# Design review: a nanobody against a DUF2288 protein

The starting design was a 121-residue nanobody directed at a DUF2288 domain-containing protein from Pseudomonadota. All structures and changes in binding described here were computed, and none was measured.

Target sequence: MQDEFKSLRDKLHAEFAQVDWKEIERFFSRGMLINVSKELDLLAVAEAMANDDRKSVQFWIDSGGVARMTDDIALDFARRQPALWAVVVAPWILVQERIIH

Starting nanobody: QVQLQESGGGLVQAGGSLRLSCAASGTGVIFLAMGWYRQAPGKEREFVAAIQRNGDTDYADSVKGRFTISRDNAKNTVYLQMNSLKPEDTAVYYCAVKVLRDDPPRFETYWGQGTQVTVSS

Predicted complex (target, then binder):
Amino acid sequence: MQDEFKSLRDKLHAEFAQVDWKEIERFFSRGMLINVSKELDLLAVAEAMANDDRKSVQFWIDSGGVARMTDDIALDFARRQPALWAVVVAPWILVQERIIH
Amino acid sequence: QVQLQESGGGLVQAGGSLRLSCAASGTGVIFLAMGWYRQAPGKEREFVAAIQRNGDTDYADSVKGRFTISRDNAKNTVYLQMNSLKPEDTAVYYCAVKVLRDDPPRFETYWGQGTQVTVSS
């Protein structure tokens, strides 16, 4: 994932962006956030959802790698303010925590 | 709607400095990455520098060590400090701002009208 962001020119035109929790918290209140686990490729998940790849999406849901944002995760993000990356697959916003090196 | 106000361009001798500013405003949007592109006559628009909300920066190789990008999130303003300017830096500089729209959620990129920077030898 990090190697895919070598040029911010690409990020300015890319499907995903770095966000702060406080800026996207209102989407959590509207039920629009999906958490993507750190182990998964955020863009691959977003592409699968956009292309209606039901098998891949169901596999990730069943394994716990993709799920609607929970109160516990939202509280954790609000407290820690970690680096978050987001992709929009309307009407959803997929959110993944990334470790800043 | 998003509006961008650019300033700071002009004419300077080689070795000189300029500071560009771009103030972004708008309702119903979250301002994300901000940056600068430039276009010299007869050339394609090229990336110069960008900065994320968290302060992470990226620079084109041709400007590393000479240009510094910064931002003020309270003012939604991005700055480009350009030092040790060369005639090759002569171009129209465009502010670019990525946003997340609130309703419905989607990413959009907005461009400024451009600011001329001319570096004489």
């Amino acid at each position: 994932m990090q190697d895919e962001f070598k040029s911010l020119r690409d990020k300015l035109h890319a499907e995903f962006a770095q966000v702060d929790w406080k800026e996207i918290e209102r989407f959590f209140s509207r039920g629009m956030l999906i958490n993507v686990s750190k182990e998964l490729d955020l863009l691959a998940v977003a592409e699968a959802m956009a292309n209606d790849d039901r098998k891949s999406v169901q596999f990730w849901i069943d394994s716990g790698g993709v799920a609607r944002m929970t109160d516990d995760i939202a509280l954790d993000f609000a407290r820690r303010q970690p680096a978050l990356w987001a992709v929009v697959v309307a009407p959803w916003i997929l959110v993944q925590e990334r470790i800043i090196h | 709607q998003v509006q961008l106000q650019e300033s700071g361009g002009g004419l300077v001798q080689a070795g000189g400095s300029l500071r560009l500013s771009c103030a972004a405003s708008g309702t119903g949007v979250i301002f994300l990455a901000m940056g600068w592109y430039r276009q010299a006559p007869g050339k394609e628009r090229e990336f110069v520098a960008a900065i994320q909300r968290n302060g992470d920066t990226d620079y084109a190789d041709s400007v590393k060590g000479r240009f510094t990008i910064s931002r003020d999130n309270a003012k939604n303003t991005v700055y480009l400090q350009m030092n040790s300017l060369k005639p090759e830096d002569t171009a129209v500089y465009y502010c670019a701002v990525k946003v997340l729209r609130d309703d419905p959620p989607r990413f959009e990129t907005y461009w400024g009208q451009g600011t001329q920077v001319t570096v004489s030898s």

Residues are numbered sequentially along each chain, not by an antibody scheme. The nanobody's CDR3 lay across a largely nonpolar patch: L100 and P105 rested on target F27, and F107 on the strands around target A17 and V88. Nearby, binder D102 and D103 paired with target arginines R26 and R30. In CDR2, R53 formed salt bridges with target D20 and E23, and N54 hydrogen-bonded to target Q18. CDR1 touched target V19 and the adjoining helix, while framework residues met target R9, L12 and H13.

A script chose the substitutions, making each mutant from the running best.

## 1. L32N

Binder L32, in CDR1, packed against target V19 and was replaced with asparagine. Under L32N, interaction with the target was predicted to be favoured, and the mutant became the running best.

N32 hydrogen-bonded to target E23 and the backbone of target Q18. The pose shifted, bringing binder Q52 against target Q18 and W85 at the cost of some packing by binder I30, K98 and F107. An amide probably suited this spot because it could satisfy polar groups that leucine could not.

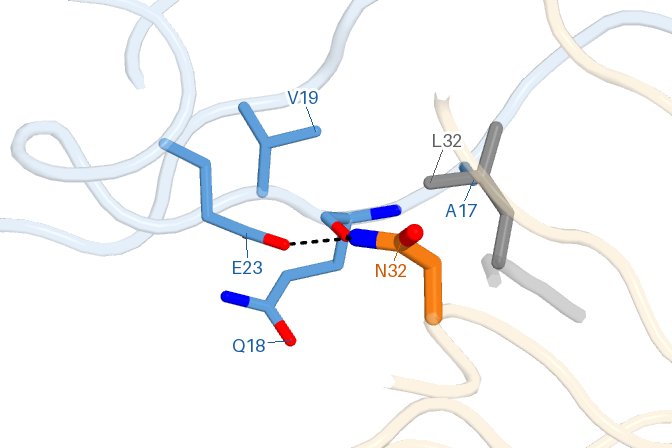
L32N beside target A17, Q18, V19 and E23, with the old side chain in gray, the new one in orange and target residues in blue. Here and below, any dashes link polar atoms that lie close in one sampled model; the description keeps to bonds found in a majority of the models.

## 2. R53H and D56Y

Both substitutions were in CDR2, where R53 paired with target D20 and E23, and D56 only grazed target H101. Relative to the running best, this mutant probably bound worse in the model, and it was dropped.

H53 hardly reached the acidic pair. Y56 found packing on target A83 and I100, but binder Q52 and N54 lost their hydrogen bonds to target Q18. The missing salt bridges were a plausible cause, although the substitutions were not tested apart.

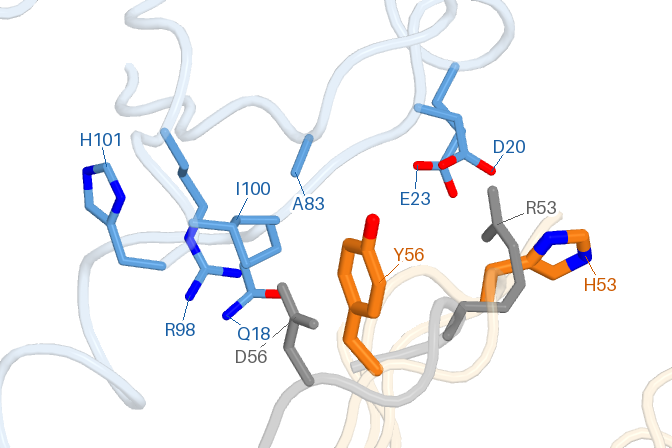
R53H and D56Y with target Q18, D20, E23, A83, R98, I100 and H101.

## 3. R53Y and P105G

Tyrosine replaced binder R53, the partner of target D20 and E23, while glycine replaced P105, which sat on target F27, M32 and I93. Against the running best, the mutant was expected to bind more weakly and was set aside.

Y53 lay against the acids without offering a charge, and G105 kept only faint contact with target F27 and V88. The pose moved, and binder Q52 and N54 again lost hydrogen bonds to target Q18. Lost charge pairing, lost proline packing or a floppier CDR3 could each have contributed.

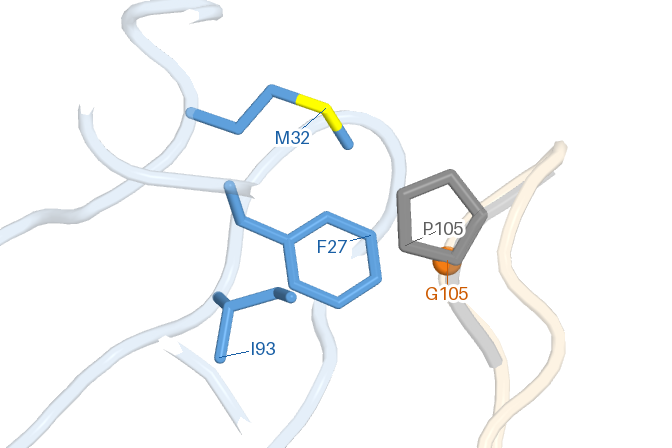
P105G with target F27, M32 and I93.

## 4. F107V

F107, in CDR3, covered target A17, V19, A86 and V88. Under F107V, the predicted interaction was strongly disfavoured, so phenylalanine stayed.

The mutant could not be placed on the target with confidence, leaving no new contacts to interpret. Valine is nonpolar too, but it was probably too short to cover the surface that the ring had spanned.

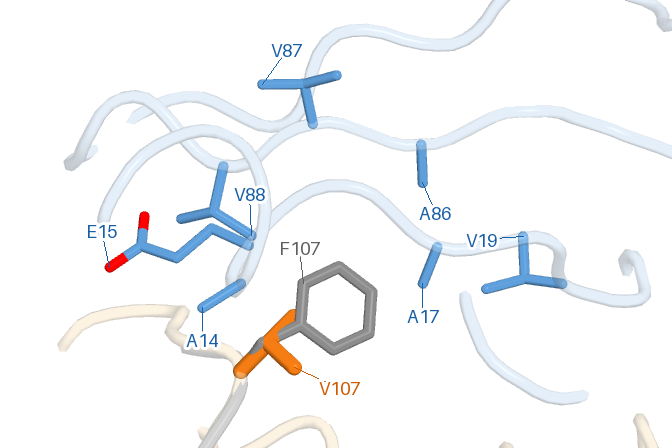
F107V with target A14, E15, A17, V19, A86, V87 and V88.

## 5. Y59F

Binder Y59, in CDR2, had no lasting contact with the target, and phenylalanine removed its hydroxyl. Relative to the running best, Y59F was predicted to bind about the same, and it was not carried forward.

F59 also stayed clear of the target, so the hydroxyl apparently had no role at the interface.

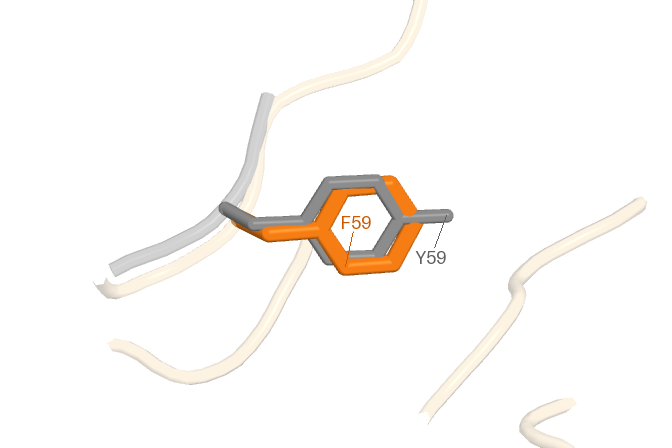
Y59F, with no target residue close enough to be drawn.

## 6. L100P

Binder L100, in CDR3, rested on target F27 and was changed to proline. Compared with the running best, the mutant was computed to bind far more weakly and was discarded.

No reliable bound arrangement emerged. Proline shortens the side chain, removes the backbone NH and restricts the backbone, so it may have distorted CDR3 as well as losing leucine's packing.

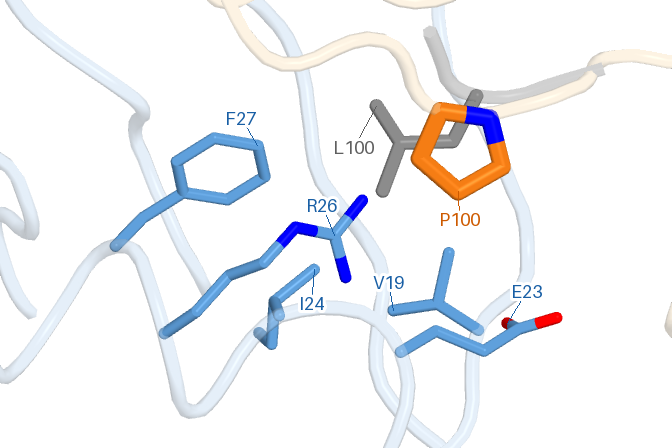
L100P with target V19, E23, I24, R26 and F27.

## 7. N54G

Binder N54, in CDR2, packed on target Q18 and hydrogen-bonded to it through its own backbone. Under N54G, the modelled interaction was essentially unaffected, and the running best stood.

Glycine gave up the packing but kept the backbone bond. Elsewhere, binder R53 lost its salt bridge to target E23, while binder D102 gained one to target R30. The asparagine side chain seemed to have contributed little.

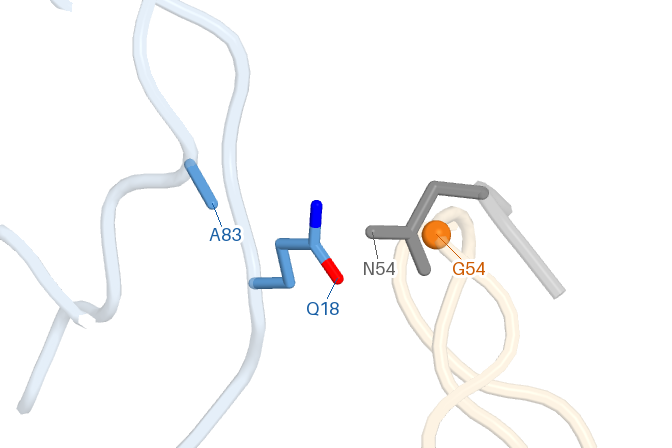
N54G with target Q18 and A83.

## 8. R53K and D102F

Binder R53 paired with target D20 and E23. Binder D102, in CDR3, packed on target R26 and F27 and formed a salt bridge with R26. Relative to the running best, the lysine and phenylalanine mutant probably bound worse in the model, and it was not kept.

K53 preserved the salt bridges to the acids, whereas F102 preserved the packing but could not pair with R26. That pointed toward the lost charge at 102, though this mutant alone could not establish it.

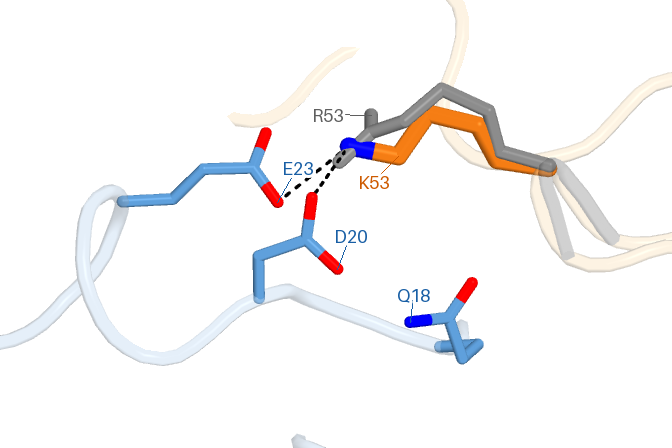
R53K with target Q18, D20 and E23.

## 9. R53K and N54Y

These substitutions altered neighbours in CDR2: R53, facing target D20 and E23, and N54, against target Q18. Compared with the running best, the mutant was predicted to bind much more tightly, and both substitutions were carried forward.

K53 held the salt bridges and added packing on target Q18 and V19. Y54 kept the backbone bond and packing at target Q18, reached target A83 and hydrogen-bonded to target D20. Binder Q52, D56 and L100 also gained contacts, with target A17, Q18 and E23 respectively. The pair appeared to seat CDR2 more fully, but this comparison could not divide the credit.

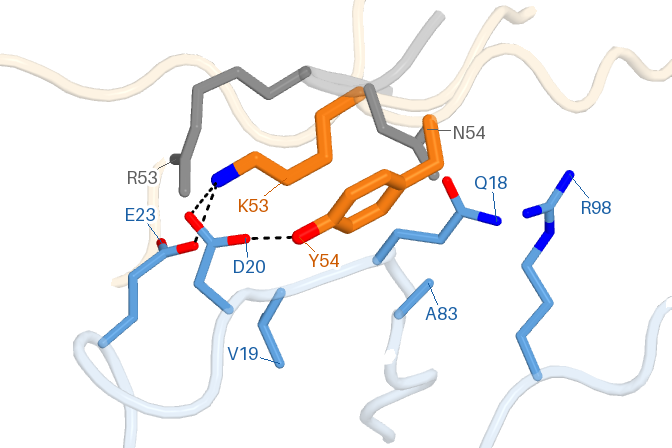
R53K and N54Y with target Q18, V19, D20, E23, A83 and R98.

## 10. Y54D and D102W

Binder Y54 engaged target Q18, D20 and A83, while binder D102 lay on target R26 and F27 and paired with R26. With aspartate and tryptophan in their places, the predicted interaction was strongly disfavoured, and neither was retained.

D54 still contacted Q18 but lost A83 and D20, and binder K53 lost its packing on target Q18 and V19. W102 packed without a salt bridge. An acid near target D20 and a missing charge beside target R26 were both plausible penalties.

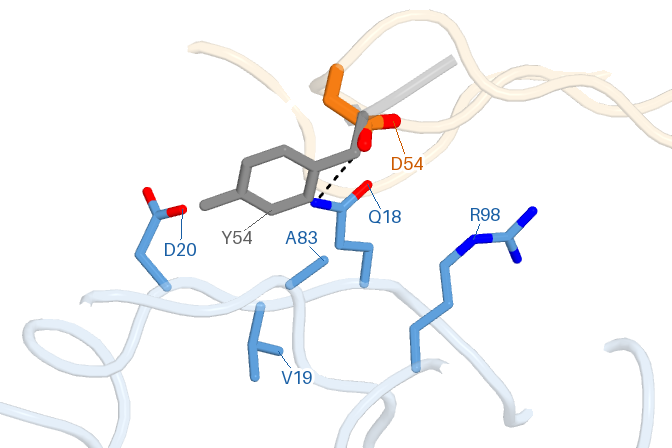
Y54D with target Q18, V19, D20, A83 and R98.

## 11. K53D

This substitution reversed the charge of binder K53, which packed on target Q18 and V19 and paired with D20 and E23. Relative to the running best, K53D was expected to bind far worse, and lysine remained.

D53 put a negative charge close to both target acids. The pose shifted, and binder Q52 lost contacts with target A17, Q18 and W85. Repulsion in place of attraction was the likely cause, consistent with the earlier mutants lacking a positive charge here.

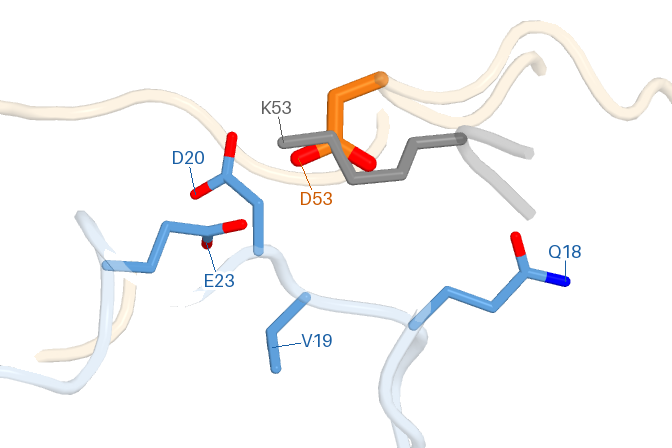
K53D with target Q18, V19, D20 and E23.

## 12. Q52H and K53N

Binder Q52 packed on target A17, Q18 and W85 and hydrogen-bonded to the Q18 backbone, while binder K53 paired with target D20 and E23. Against the running best, this double mutant was computed to bind more weakly and was dropped.

H52 kept the packing but not the hydrogen bond. N53 made a backbone bond to target Q18 but no salt bridges. Either loss could have accounted for the result.

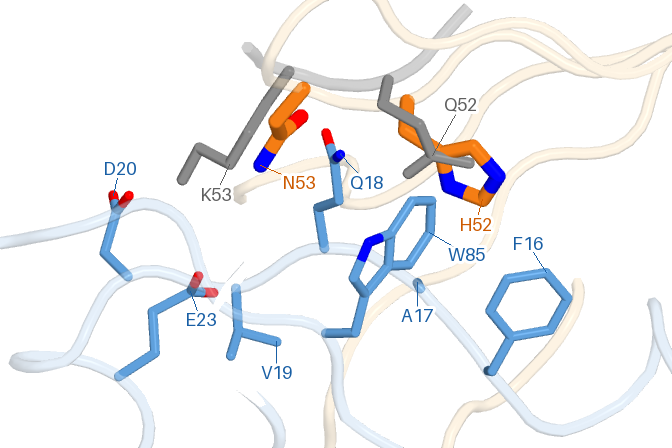
Q52H and K53N with target F16, A17, Q18, V19, D20, E23 and W85.

## 13. F107N

Binder F107 now packed on target E15, F16, A17, V19, A86 and V88, with a backbone hydrogen bond to E15. Under F107N, the modelled interaction was heavily disfavoured, and the running best was unchanged.

N107 hydrogen-bonded to the E15 backbone, but the packing vanished, and binder K53, K98 and L100 also lost contacts. Since nonpolar valine had fared poorly too, the site seemed to need bulk as well as hydrophobicity.

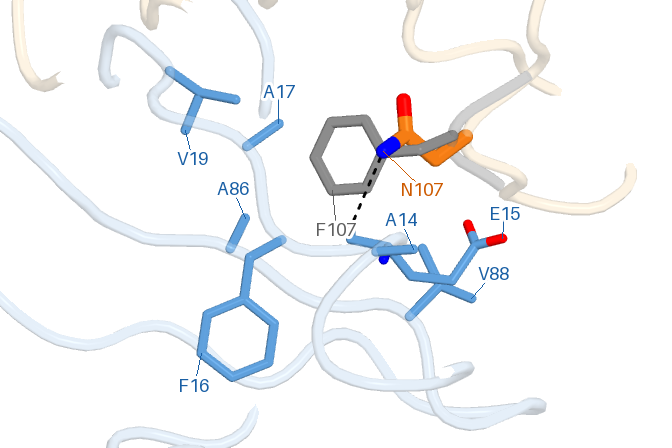
F107N with target A14, E15, F16, A17, V19, A86 and V88.

## 14. K53R

Arginine was restored in place of binder K53, which touched target Q18 and V19 and paired with D20 and E23. Relative to the running best, K53R was predicted to bind about equally, and lysine was kept.

R53 packed on and paired with D20, without the steady contacts to the others. Either basic residue apparently served. Because this mutant still carried Y54, it also indicated that N54Y had supplied most of the gain in mutant 9.

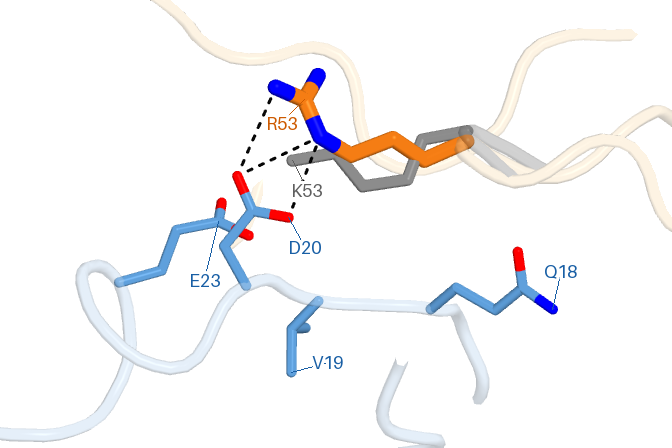
K53R with target Q18, V19, D20 and E23.

## 15. D56Y and D103S

Binder D56 by now hydrogen-bonded to target Q18, packed on W85 and paired with R98. Binder D103, in CDR3, paired with target R30. Compared with the running best, the mutant was expected to bind more weakly and was set aside.

Y56 retained only the W85 packing, and S103 made no lasting contact. Binder D102 picked up a salt bridge to target R30, but this apparently did not make up for removing both acids. Their separate costs remained unknown.

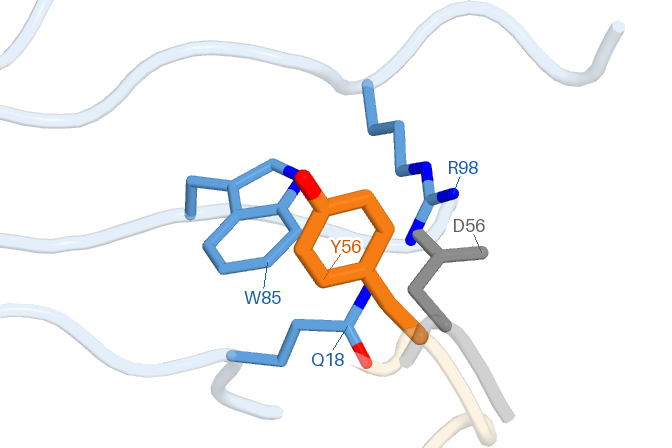
D56Y with target Q18, W85 and R98.

## 16. R106I

Binder R106, in CDR3, only brushed target E15 and V88. Under R106I, interaction with the target was predicted to be disfavoured, and arginine stayed.

I106 was just as peripheral, although neighbouring binder F107 lost its packing on target F16. The contacts at 106 did not explain the result, and an indirect effect on the loop was possible.

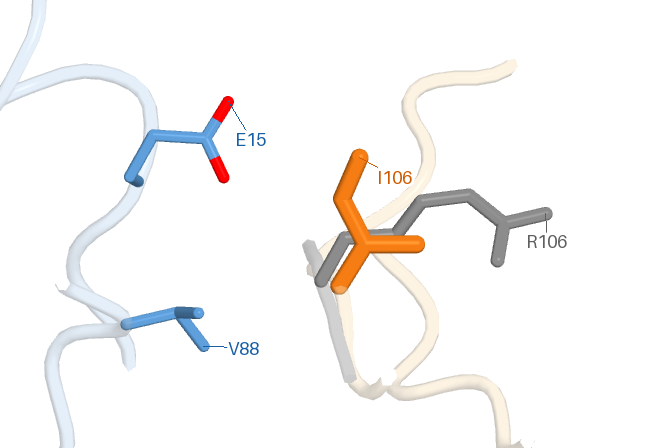
R106I with target E15 and V88.

## What this target wants from a binder

The best design overall was mutant 9, carrying L32N, R53K and N54Y. It was predicted to bind far better than the start, with a confidently modelled interface.

Final nanobody: QVQLQESGGGLVQAGGSLRLSCAASGTGVIFNAMGWYRQAPGKEREFVAAIQKYGDTDYADSVKGRFTISRDNAKNTVYLQMNSLKPEDTAVYYCAVKVLRDDPPRFETYWGQGTQVTVSS

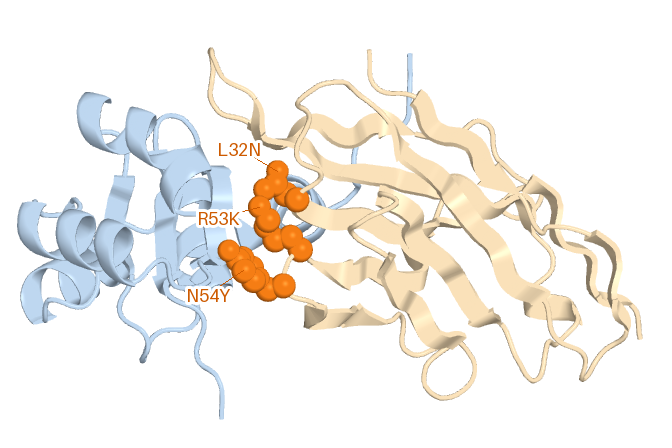
The whole final complex, with the target in pale blue, the binder in pale orange and side chains that differ from the start as orange spheres.

The predictions favoured a large nonpolar side chain at binder 107, where phenylalanine covered target A17, V19, A86 and V88. They favoured lysine or arginine at binder 53, facing target D20 and E23. Asparagine at binder 32 supplied hydrogen bonds to target E23 and the Q18 backbone, and tyrosine at binder 54 combined packing on target Q18 and A83 with a hydrogen bond to D20.

Support for the other interface positions was less direct, because they changed only in pairs. There the predictions leaned toward keeping binder Q52 against the target Q18 backbone, binder P105 on target F27, M32 and I93, and aspartates at binder 56, 102 and 103 opposite target R98, R26 and R30. Position 59 tolerated the loss of its hydroxyl.

The predictions argued most clearly against an acid at binder 53, a small or polar residue at 107 and proline at 100. They also disfavoured isoleucine at 106, and every mutant that traded one of those aspartates for an aromatic ring.